Scientist: The target is a PD-(D/E)XK endonuclease-like domain-containing protein from Chloroflexota, and the binder is a small helical protein.

Target sequence: MKTVFSDEVVQVTELKRNQRYWLDRARKTGGVTIVQGKLADLVLAPRQAVAESAQAVHYARMMSQFFLETVRADRELKDSVVFPWFKDLDGEDRQEFYRELVETFAKCMTTGRWDVFDELLEDWQATAEASRNQELLEAWRTRGRAEDYIPLEVVGANKV

Starting binder sequence: SEEEKEEVKKEAMKVVKKAYRYLRKFPESEETEKLREKFDQLIEALAEFKETGSEEDMEEVIELADDLEEYMAENFDEIIKALRQ

In silico complex, binder last:
């Protein structure tokens, strides 16, 4: 863990005296602990390192909640609060989704590339939306009534 | 056979779902206009096949699904592959 690898500690008065040095140390080592009397310690760290750690926690919580849903399901998860579009995936898509979700999560925990995880979720949301919309488009084609059609705008609203 | 017809519908729908993702992901361009055109053609062929169940309509769905999939491979798949690296 990058914030764990640097246990450098500095008193706030020393930080003030040598600001440039300690800023450079924080960048190079991933973090410096600032102590000030009886006040709770602070950490001086690169913004990107903190953001990556917060993202990992965010996605780990999401994954834990989703796994709990799947464990509590009687035989197969049908509806998800974590992924509201999950109910629109067919059985084959759900199996592939499970596989890709776990593999990508594990990869992102190593690489820190959570943009890849977001892209995965967007792709599966689009797949779910396509599945739902396909039935409406086929019904529209057979009826020929535009006003009965649920427009693709509704399907894509989350994106834009 | 009826089993074969259901498999064709399932495989074509996989291609439809992939094309839909691309249409949402990529900005408007000459390539996405052609993609939408092929997407619409396949959807229309699927709707016709659903109504008739005929061998002729099944063959049309197969042909259009292959055409759409090849078009995506030629124009979009490499971009997606690069984004995932």
């Amino acid at each position: 863990m990058k914030t764990v690898f640097s246990d450098e500690v500095v008193q706030v008065t020393e930080l003030k005296r040598n600001q440039r040095y300690w800023l450079d140390r924080a960048r190079k080592t991933g973090g410096v602990t600032i102590v000030q009397g009886k006040l709770a310690d602070l950490v001086l760290a690169p913004r990107q390192a903190v953001a990556e750690s917060a993202q990992a926690v965010h996605y780990a919580r999401m994954m834990s909640q989703f796994f709990l849903e799947t464990v509590r399901a009687d035989r197969e998860l049908k509806d998800s609060v974590v992924f509201p579009w999950f109910k629109d995936l067919d059985g084959e898509d759900r199996q592939e989704f499970y596989r890709e979700l776990v593999e990508t999560f594990a990869k992102c925990m190593t690489t820190g590339r959570w943009d890849v995880f977001d892209e995965l979720l967007e792709d599966w949301q689009a797949t779910a939306e396509a599945s739902r919309n396909q039935e409406l488009l086929e019904a529209w084609r057979t009826r020929g009534r535009a006003e009965d059609y649920i427009p693709l705008e509704v399907v894509g609203a989350n994106k834009v | 056979s009826e089993e074969e017809k259901e498999e064709v519908k399932k495989e074509a729908m996989k291609v439809v779902k992939k094309a839909y993702r691309y249409l949402r992901k990529f900005p408007e361009s000459e390539e996405t206009e052609k993609l939408r055109e092929k997407f619409d053609q396949l959807i229309e062929a699927l709707a016709e096949f659903k109504e008739t169940g005929s061998e002729e309509d099944m063959e049309e769905v197969i042909e259009l699904a292959d055409d759409l999939e090849e078009y995506m491979a030629e124009n979009f798949d490499e971009i997606i592959k690069a984004l995932r690296q």

All the structures here are computer models, and each verdict on binding is read from those models and their interface scores, not from an experiment. The first mutant carries p.Arg21Ala, in helix 1 of the binder. How does it fare?

Colleague: It scores far below the starting design, which stays the current lead. In the lead, binder Arg21 packs against target Asp123 and hydrogen-bonds to target Thr127. Alanine is small and uncharged, so it can offer neither a charge to the aspartate nor a side-chain hydrogen bond, which probably explains the drop. The mutant's own pose is too uncertain to read new contacts from.

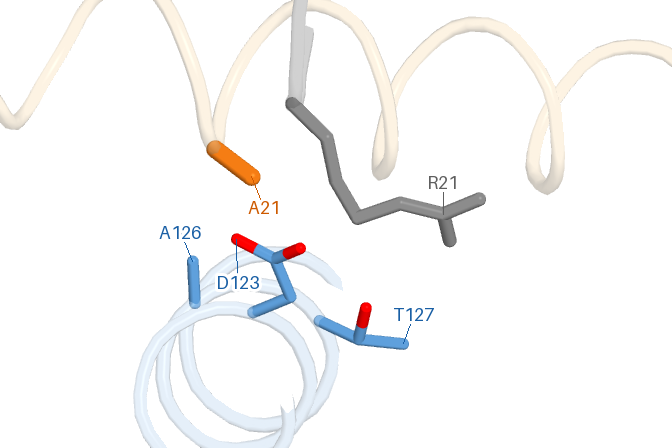
Close-up of p.Arg21Ala, with the old side chain in gray, the new one in orange and target residues Asp123, Ala126 and Thr127 in blue. These views use one predicted model apiece and draw its polar contacts as dashes; the text goes by what most predictions agree on, which may be fewer bonds.

Scientist: Next is a double mutant, p.Tyr20Val in helix 1 with p.Ala47Trp in helix 2. What happens to it?

Colleague: Its predicted binding is far weaker, so the current lead is unchanged. Tyr20 lies across target Ala126, Glu129, Ala130 and Leu152, while Ala47 packs on target Arg141. Valine has no aromatic ring and covers less surface, and tryptophan is much bulkier than alanine. Either change could be harmful, and the pair can't tell us which one is. The model isn't sure enough of this pose to show what replaces the old contacts.

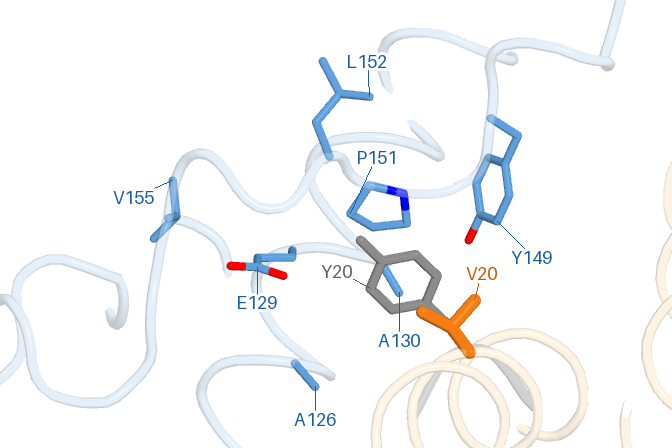
Close-up of p.Tyr20Val beside target residues Ala126, Glu129, Ala130 and Leu152.

Scientist: What about p.Lys25Arg, also in helix 1? It keeps the positive charge.

Colleague: That mutant comes out behind in the prediction, though not by the widest margin. Lys25 forms salt bridges with target Glu119 and Asp123. Arginine could in principle pair with both acids, so charge alone doesn't account for the result. Its larger, differently shaped head group may suit the site less well, but without a dependable pose that remains a guess.

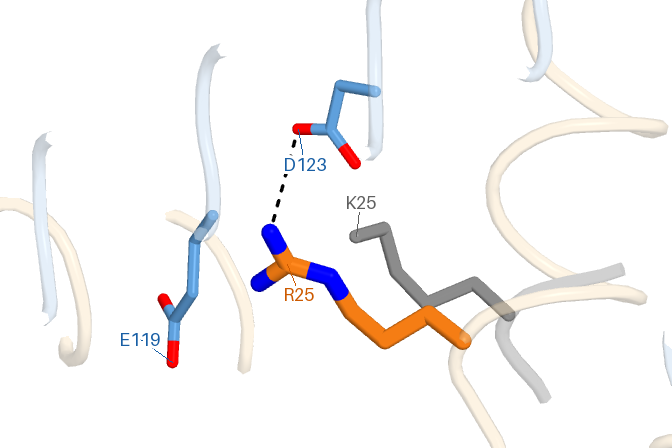
Close-up of p.Lys25Arg beside target residues Glu119 and Asp123.

Scientist: And p.Lys17Leu, nearer the start of the same helix?

Colleague: It is predicted to destabilize the complex badly, and the current lead stands. Lys17 is a busy residue: it has salt bridges with target Asp90 and Asp93, packs on Thr127, Ala130 and Ser131, and hydrogen-bonds to Ser131. Leucine can still pack, but it carries no charge for the two aspartates. Losing that pairing is the likely reason, although the leucine's actual position is unresolved.

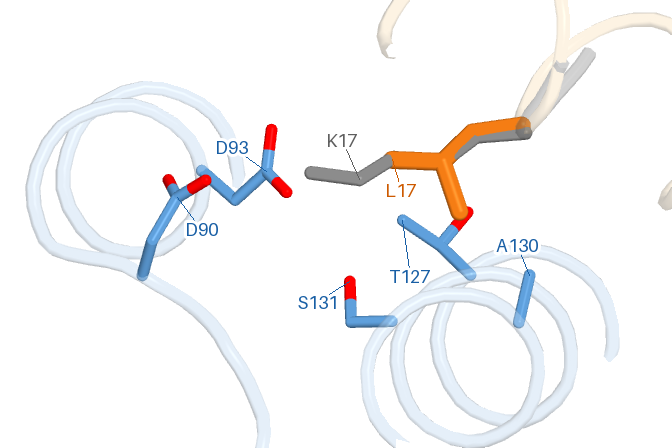
Close-up of p.Lys17Leu, laid onto the earlier design's pose, with target residues Asp90, Asp93, Thr127, Ala130 and Ser131.

Scientist: The next mutant pairs p.Arg24Gln in helix 1 with p.Leu46Ala in helix 2. Better or worse?

Colleague: Worse: it scores below the current lead. Arg24 packs on target Ala126 and makes a salt bridge with target Glu129, whereas Leu46 has no lasting contact with the target. Glutamine is polar but neutral, so the loss of charge opposite Glu129 may contribute. Losing leucine's bulk at position 46 could matter too, and this mutant can't separate the two.

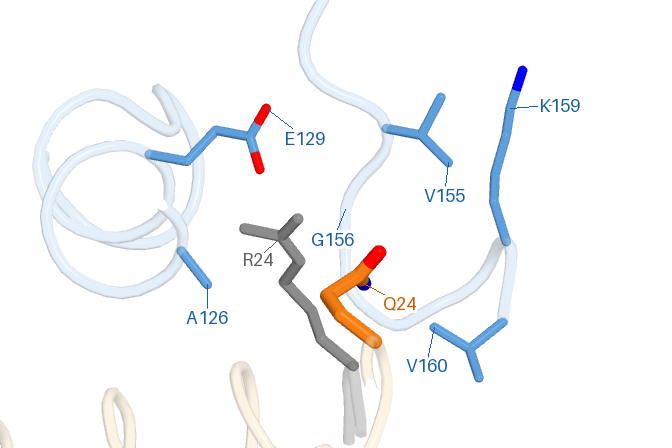
Close-up of p.Arg24Gln beside target residues Ala126, Glu129, Val155, Gly156, Lys159 and Val160.

Scientist: Suppose position 24 becomes aromatic instead: p.Arg24Tyr, together with p.Arg36Met in helix 2?

Colleague: Predicted affinity is lower again, and the lead is kept. Tyrosine brings a ring but no positive charge for target Glu129, which is a plausible weakness. Arg36 only grazes target Leu152, so its replacement has little direct contact to lose, yet its share of the result is unknown. This mutant's interface can't be read reliably either.

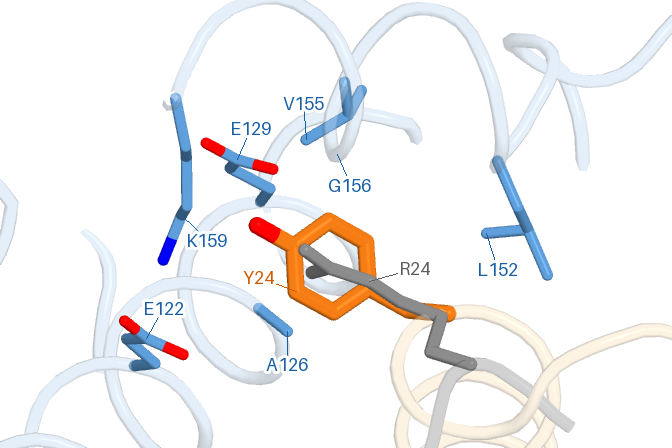
Close-up of p.Arg24Tyr beside target residues Glu122, Ala126, Glu129, Leu152 and Val155.

Scientist: Now p.Lys17Arg, combined with p.Ala47Asp. What does the prediction say?

Colleague: It puts this mutant far behind the current lead. Arginine keeps the positive charge that faces target Asp90 and Asp93, but it is larger than lysine. At position 47, aspartate puts a negative charge where alanine had packed on target Arg141. Opposite charges ought to attract there, so the contacts offer no simple explanation, and the blame can't be assigned to either change.

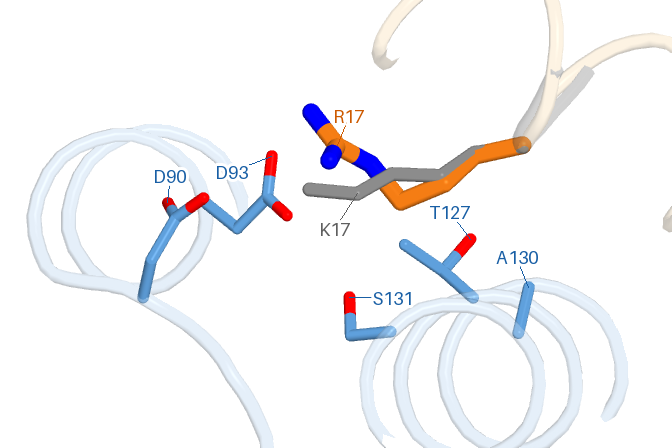
Close-up of p.Lys17Arg, laid onto the earlier design's pose, with target residues Asp90, Asp93, Thr127, Ala130 and Ser131.

Scientist: Then p.Lys17Ile with p.Arg24His, both in helix 1?

Colleague: Predicted binding is much weaker, and the lead doesn't change. Isoleucine, like leucine, can't form the salt bridges to Asp90 and Asp93. Histidine is smaller than arginine and often neutral, so the pairing with Glu129 may suffer as well. The likeliest reading is a loss of positive charge across this stretch, with the two contributions left unseparated.

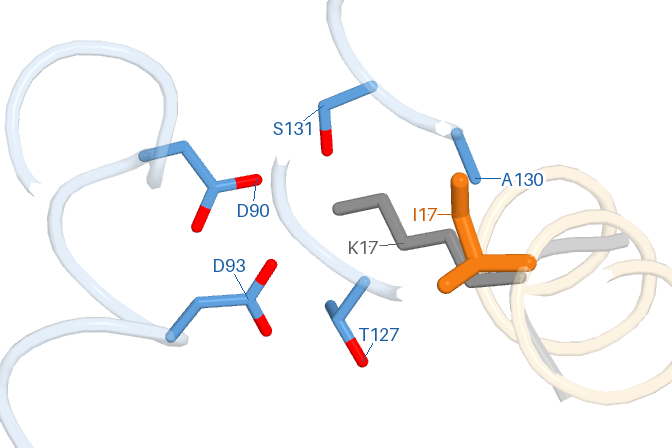
Close-up of p.Lys17Ile, laid onto the earlier design's pose, with target residues Asp90, Asp93, Thr127, Ala130 and Ser131.

Scientist: Next, p.Lys14Met by itself. How does that go?

Colleague: It falls far below the current lead. Lys14, in helix 1, has one listed contact, a salt bridge with target Glu92. Methionine is of similar length but uncharged, so the missing charge is the natural suspect. Where the methionine settles is not clear from the model.

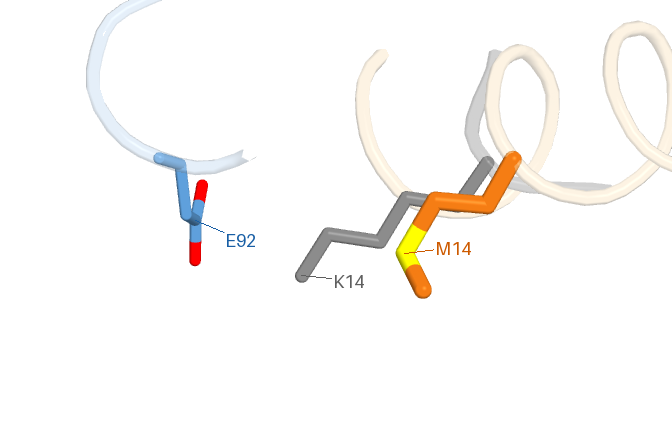
Close-up of p.Lys14Met beside target residue Glu92.

Scientist: Back to position 20, with a gentler change, p.Tyr20Phe. Does the ring suffice?

Colleague: Apparently not: the mutant scores below the current lead. Phenylalanine keeps the aromatic ring that could pack on Ala126, Glu129, Ala130 and Leu152, and loses only the hydroxyl. That hints that the polar group is useful here, though the lead's listed contacts at this residue are all packing and don't show how.

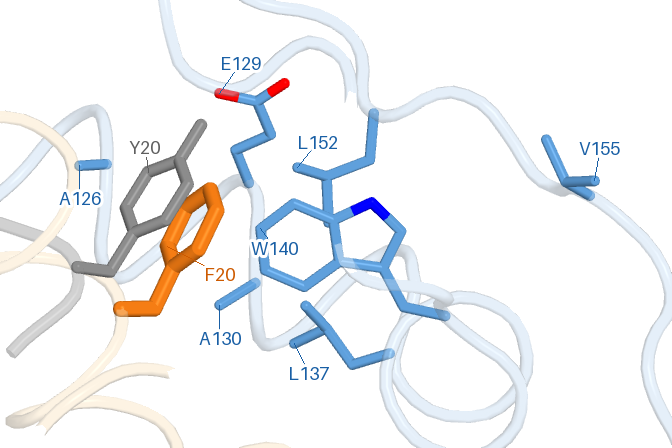
Close-up of p.Tyr20Phe beside target residues Ala126, Glu129, Ala130, Leu137, Leu152 and Val155.

Scientist: Here is a charge-reversing pair in helix 2, p.Glu48Lys with p.Glu51Lys. What does it do?

Colleague: Very little: it scores about level with the current lead, so it isn't adopted. Glu48 has only a marginal contact with target Arg141, and Glu51 has no steady one. Neither lysine gains a steady contact, and the binder's pose moves somewhat. With so little at stake at either position, a near-neutral result is unsurprising.

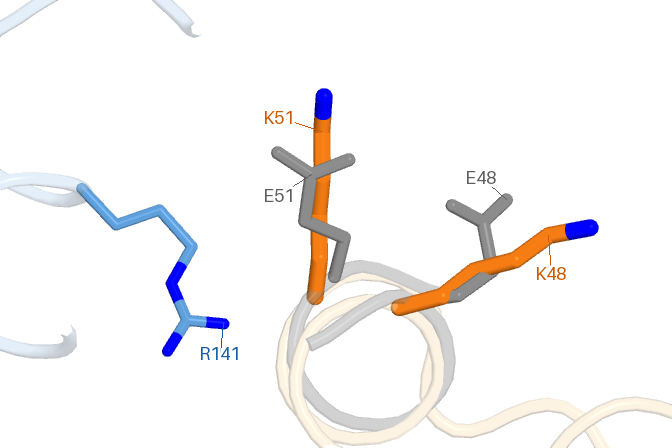
Close-up of p.Glu51Lys and p.Glu48Lys near target residue Arg141, with the old binder laid onto the new pose.

Scientist: Position 17 again: p.Lys17Arg, this time with p.Arg24Met. Any different?

Colleague: No, predicted affinity is far lower than the lead's. Methionine removes the charge that Arg24 offers Glu129, while arginine at 17 keeps its charge but adds size. Arginine at 17 has now done badly alongside two different partners, which raises suspicion of it without proving the point, because it hasn't been tested alone.

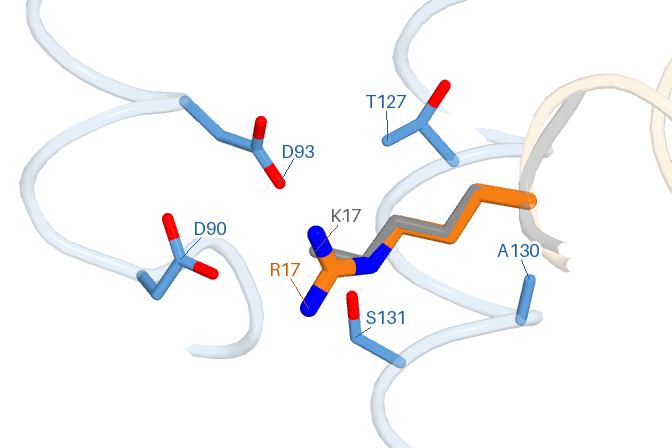
Close-up of p.Lys17Arg, laid onto the earlier design's pose, with target residues Asp90, Asp93, Thr127, Ala130 and Ser131.

Scientist: What if position 21 keeps its charge, as p.Arg21Lys?

Colleague: The mutant still comes out far behind in the prediction. Lysine is positive, as arginine is, so charge near target Asp123 isn't enough. Arginine's larger, more hydrogen-bonding head group probably matters for the contacts with Asp123 and Thr127, which would also fit the poor showing of alanine.

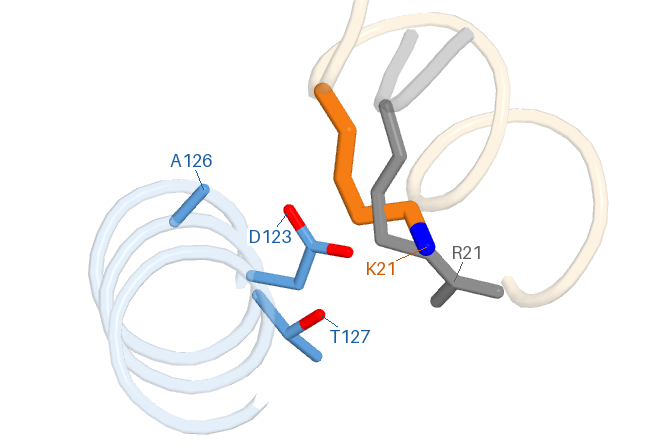
Close-up of p.Arg21Lys beside target residues Asp123, Ala126 and Thr127.

Scientist: And p.Lys10Glu, close to the start of helix 1?

Colleague: This one is predicted to destabilize the complex strongly, so the lead remains the starting design. Lys10 makes a salt bridge with target Glu92. Glutamate swaps that attraction for two like charges, and repulsion is the probable cause.

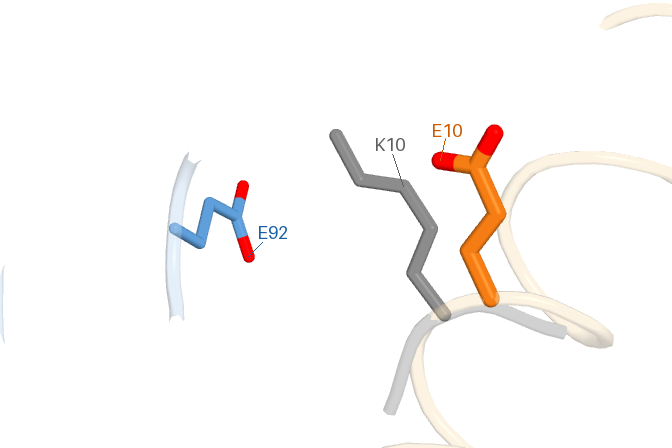
Close-up of p.Lys10Glu beside target residue Glu92.

Scientist: Next comes p.Arg24Lys, paired with p.Asp40Phe in helix 2. Where does it land?

Colleague: Far above the starting design, so both changes are carried forward and this mutant becomes the current lead. Lys24 keeps what Arg24 had, packing on Ala126 and a salt bridge with Glu129. Phe40, like Asp40 before it, has no steady contact with the target. The contacts therefore don't explain the size of the gain, and it can't be credited to either change.

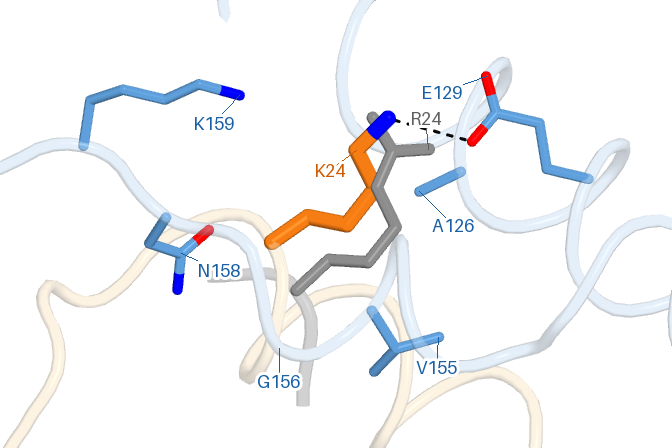
Close-up of p.Arg24Lys beside target residues Ala126, Glu129, Val155, Gly156, Asn158 and Lys159.

Scientist: On top of that lead, p.Phe39Tyr, right beside the new phenylalanine?

Colleague: Predicted binding is much stronger again, and this mutant takes over as the current lead. Residue 39 itself does little: its slight contact moves from target Leu152 to Asn133 and Val154. The larger differences come as the binder shifts. Phe40 now packs on target Val155, the backbone of Ile43 hydrogen-bonds to Gln134, and Glu44 forms a salt bridge with Arg141. In exchange, Lys14 loses its salt bridge with Glu92 and Ala47 its packing on Arg141. The gain probably reflects the new helix 2 contacts, but why one added hydroxyl would prompt the shift isn't evident.

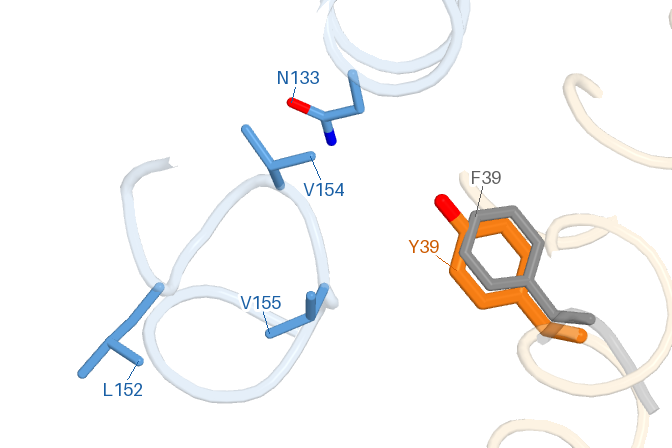
Close-up of p.Phe39Tyr beside target residues Asn133, Leu152, Val154 and Val155.

Scientist: With that lead, what does p.Glu48Met do?

Colleague: It makes no real difference in the prediction, so the lead stays put. In the shifted pose, Glu48 has a salt bridge with target Arg141, and methionine keeps only a faint touch there. Glu44 also pairs with Arg141 in the lead, which may cushion the loss.

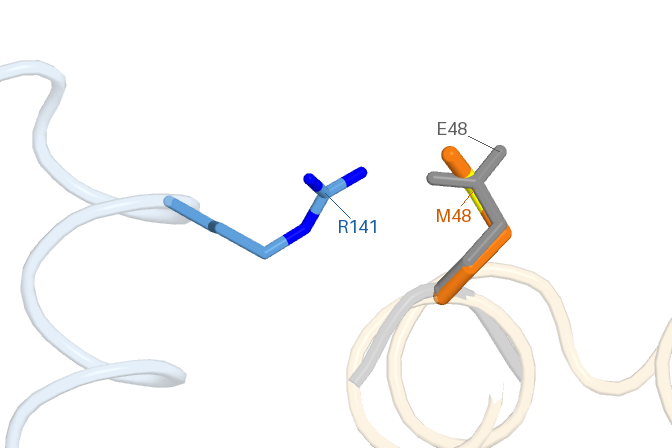
Close-up of p.Glu48Met beside target residue Arg141.

Scientist: So which design finishes on top?

Colleague: The starting design plus p.Arg24Lys, p.Asp40Phe and p.Phe39Tyr. It scores far above the start, with a confidently modelled interface.

Final binder sequence: SEEEKEEVKKEAMKVVKKAYRYLKKFPESEETEKLREKYFQLIEALAEFKETGSEEDMEEVIELADDLEEYMAENFDEIIKALRQ

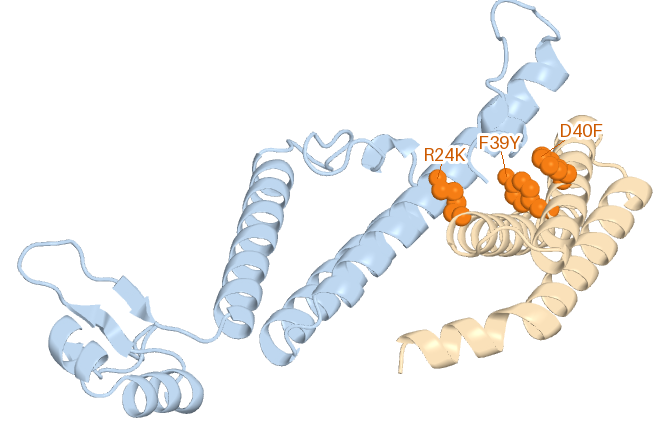
The whole final complex, with the target in pale blue, the binder in pale orange and the side chains that differ from the start as orange spheres.

Scientist: What does this target want from a binder, then?

Colleague: The predictions favor a positively charged helix 1 facing the target's acidic patch. Lysine suits position 10, opposite Glu92; position 17, opposite Asp90 and Asp93; and position 25, opposite Glu119 and Asp123. An acid at 10 or a greasy residue at 17 is best avoided, and arginine is no safe stand-in at 25, nor perhaps at 17. Position 21 wants arginine specifically, since lysine and alanine both do badly.

Scientist: And positions 14, 20 and 24?

Colleague: Keep tyrosine at 20: its ring packs on Ala126, Glu129 and Ala130, and in the final model it also hydrogen-bonds to Glu129. Position 24 seems to want a positive charge for Glu129, with lysine acceptable, though every change there came with another. Lysine at 14 is less clear: methionine hurts the starting design, yet the final one does without that salt bridge.

Scientist: Helix 2?

Colleague: It favors a mix: an aromatic at 40 to pack on Val155, tyrosine at 39, and glutamate at 44 for Arg141. Position 48 is tolerant, so it's a poor place to look for large gains. The broader lesson is to match charge first, then check size and shape, because a like-charged swap can still fail in the prediction.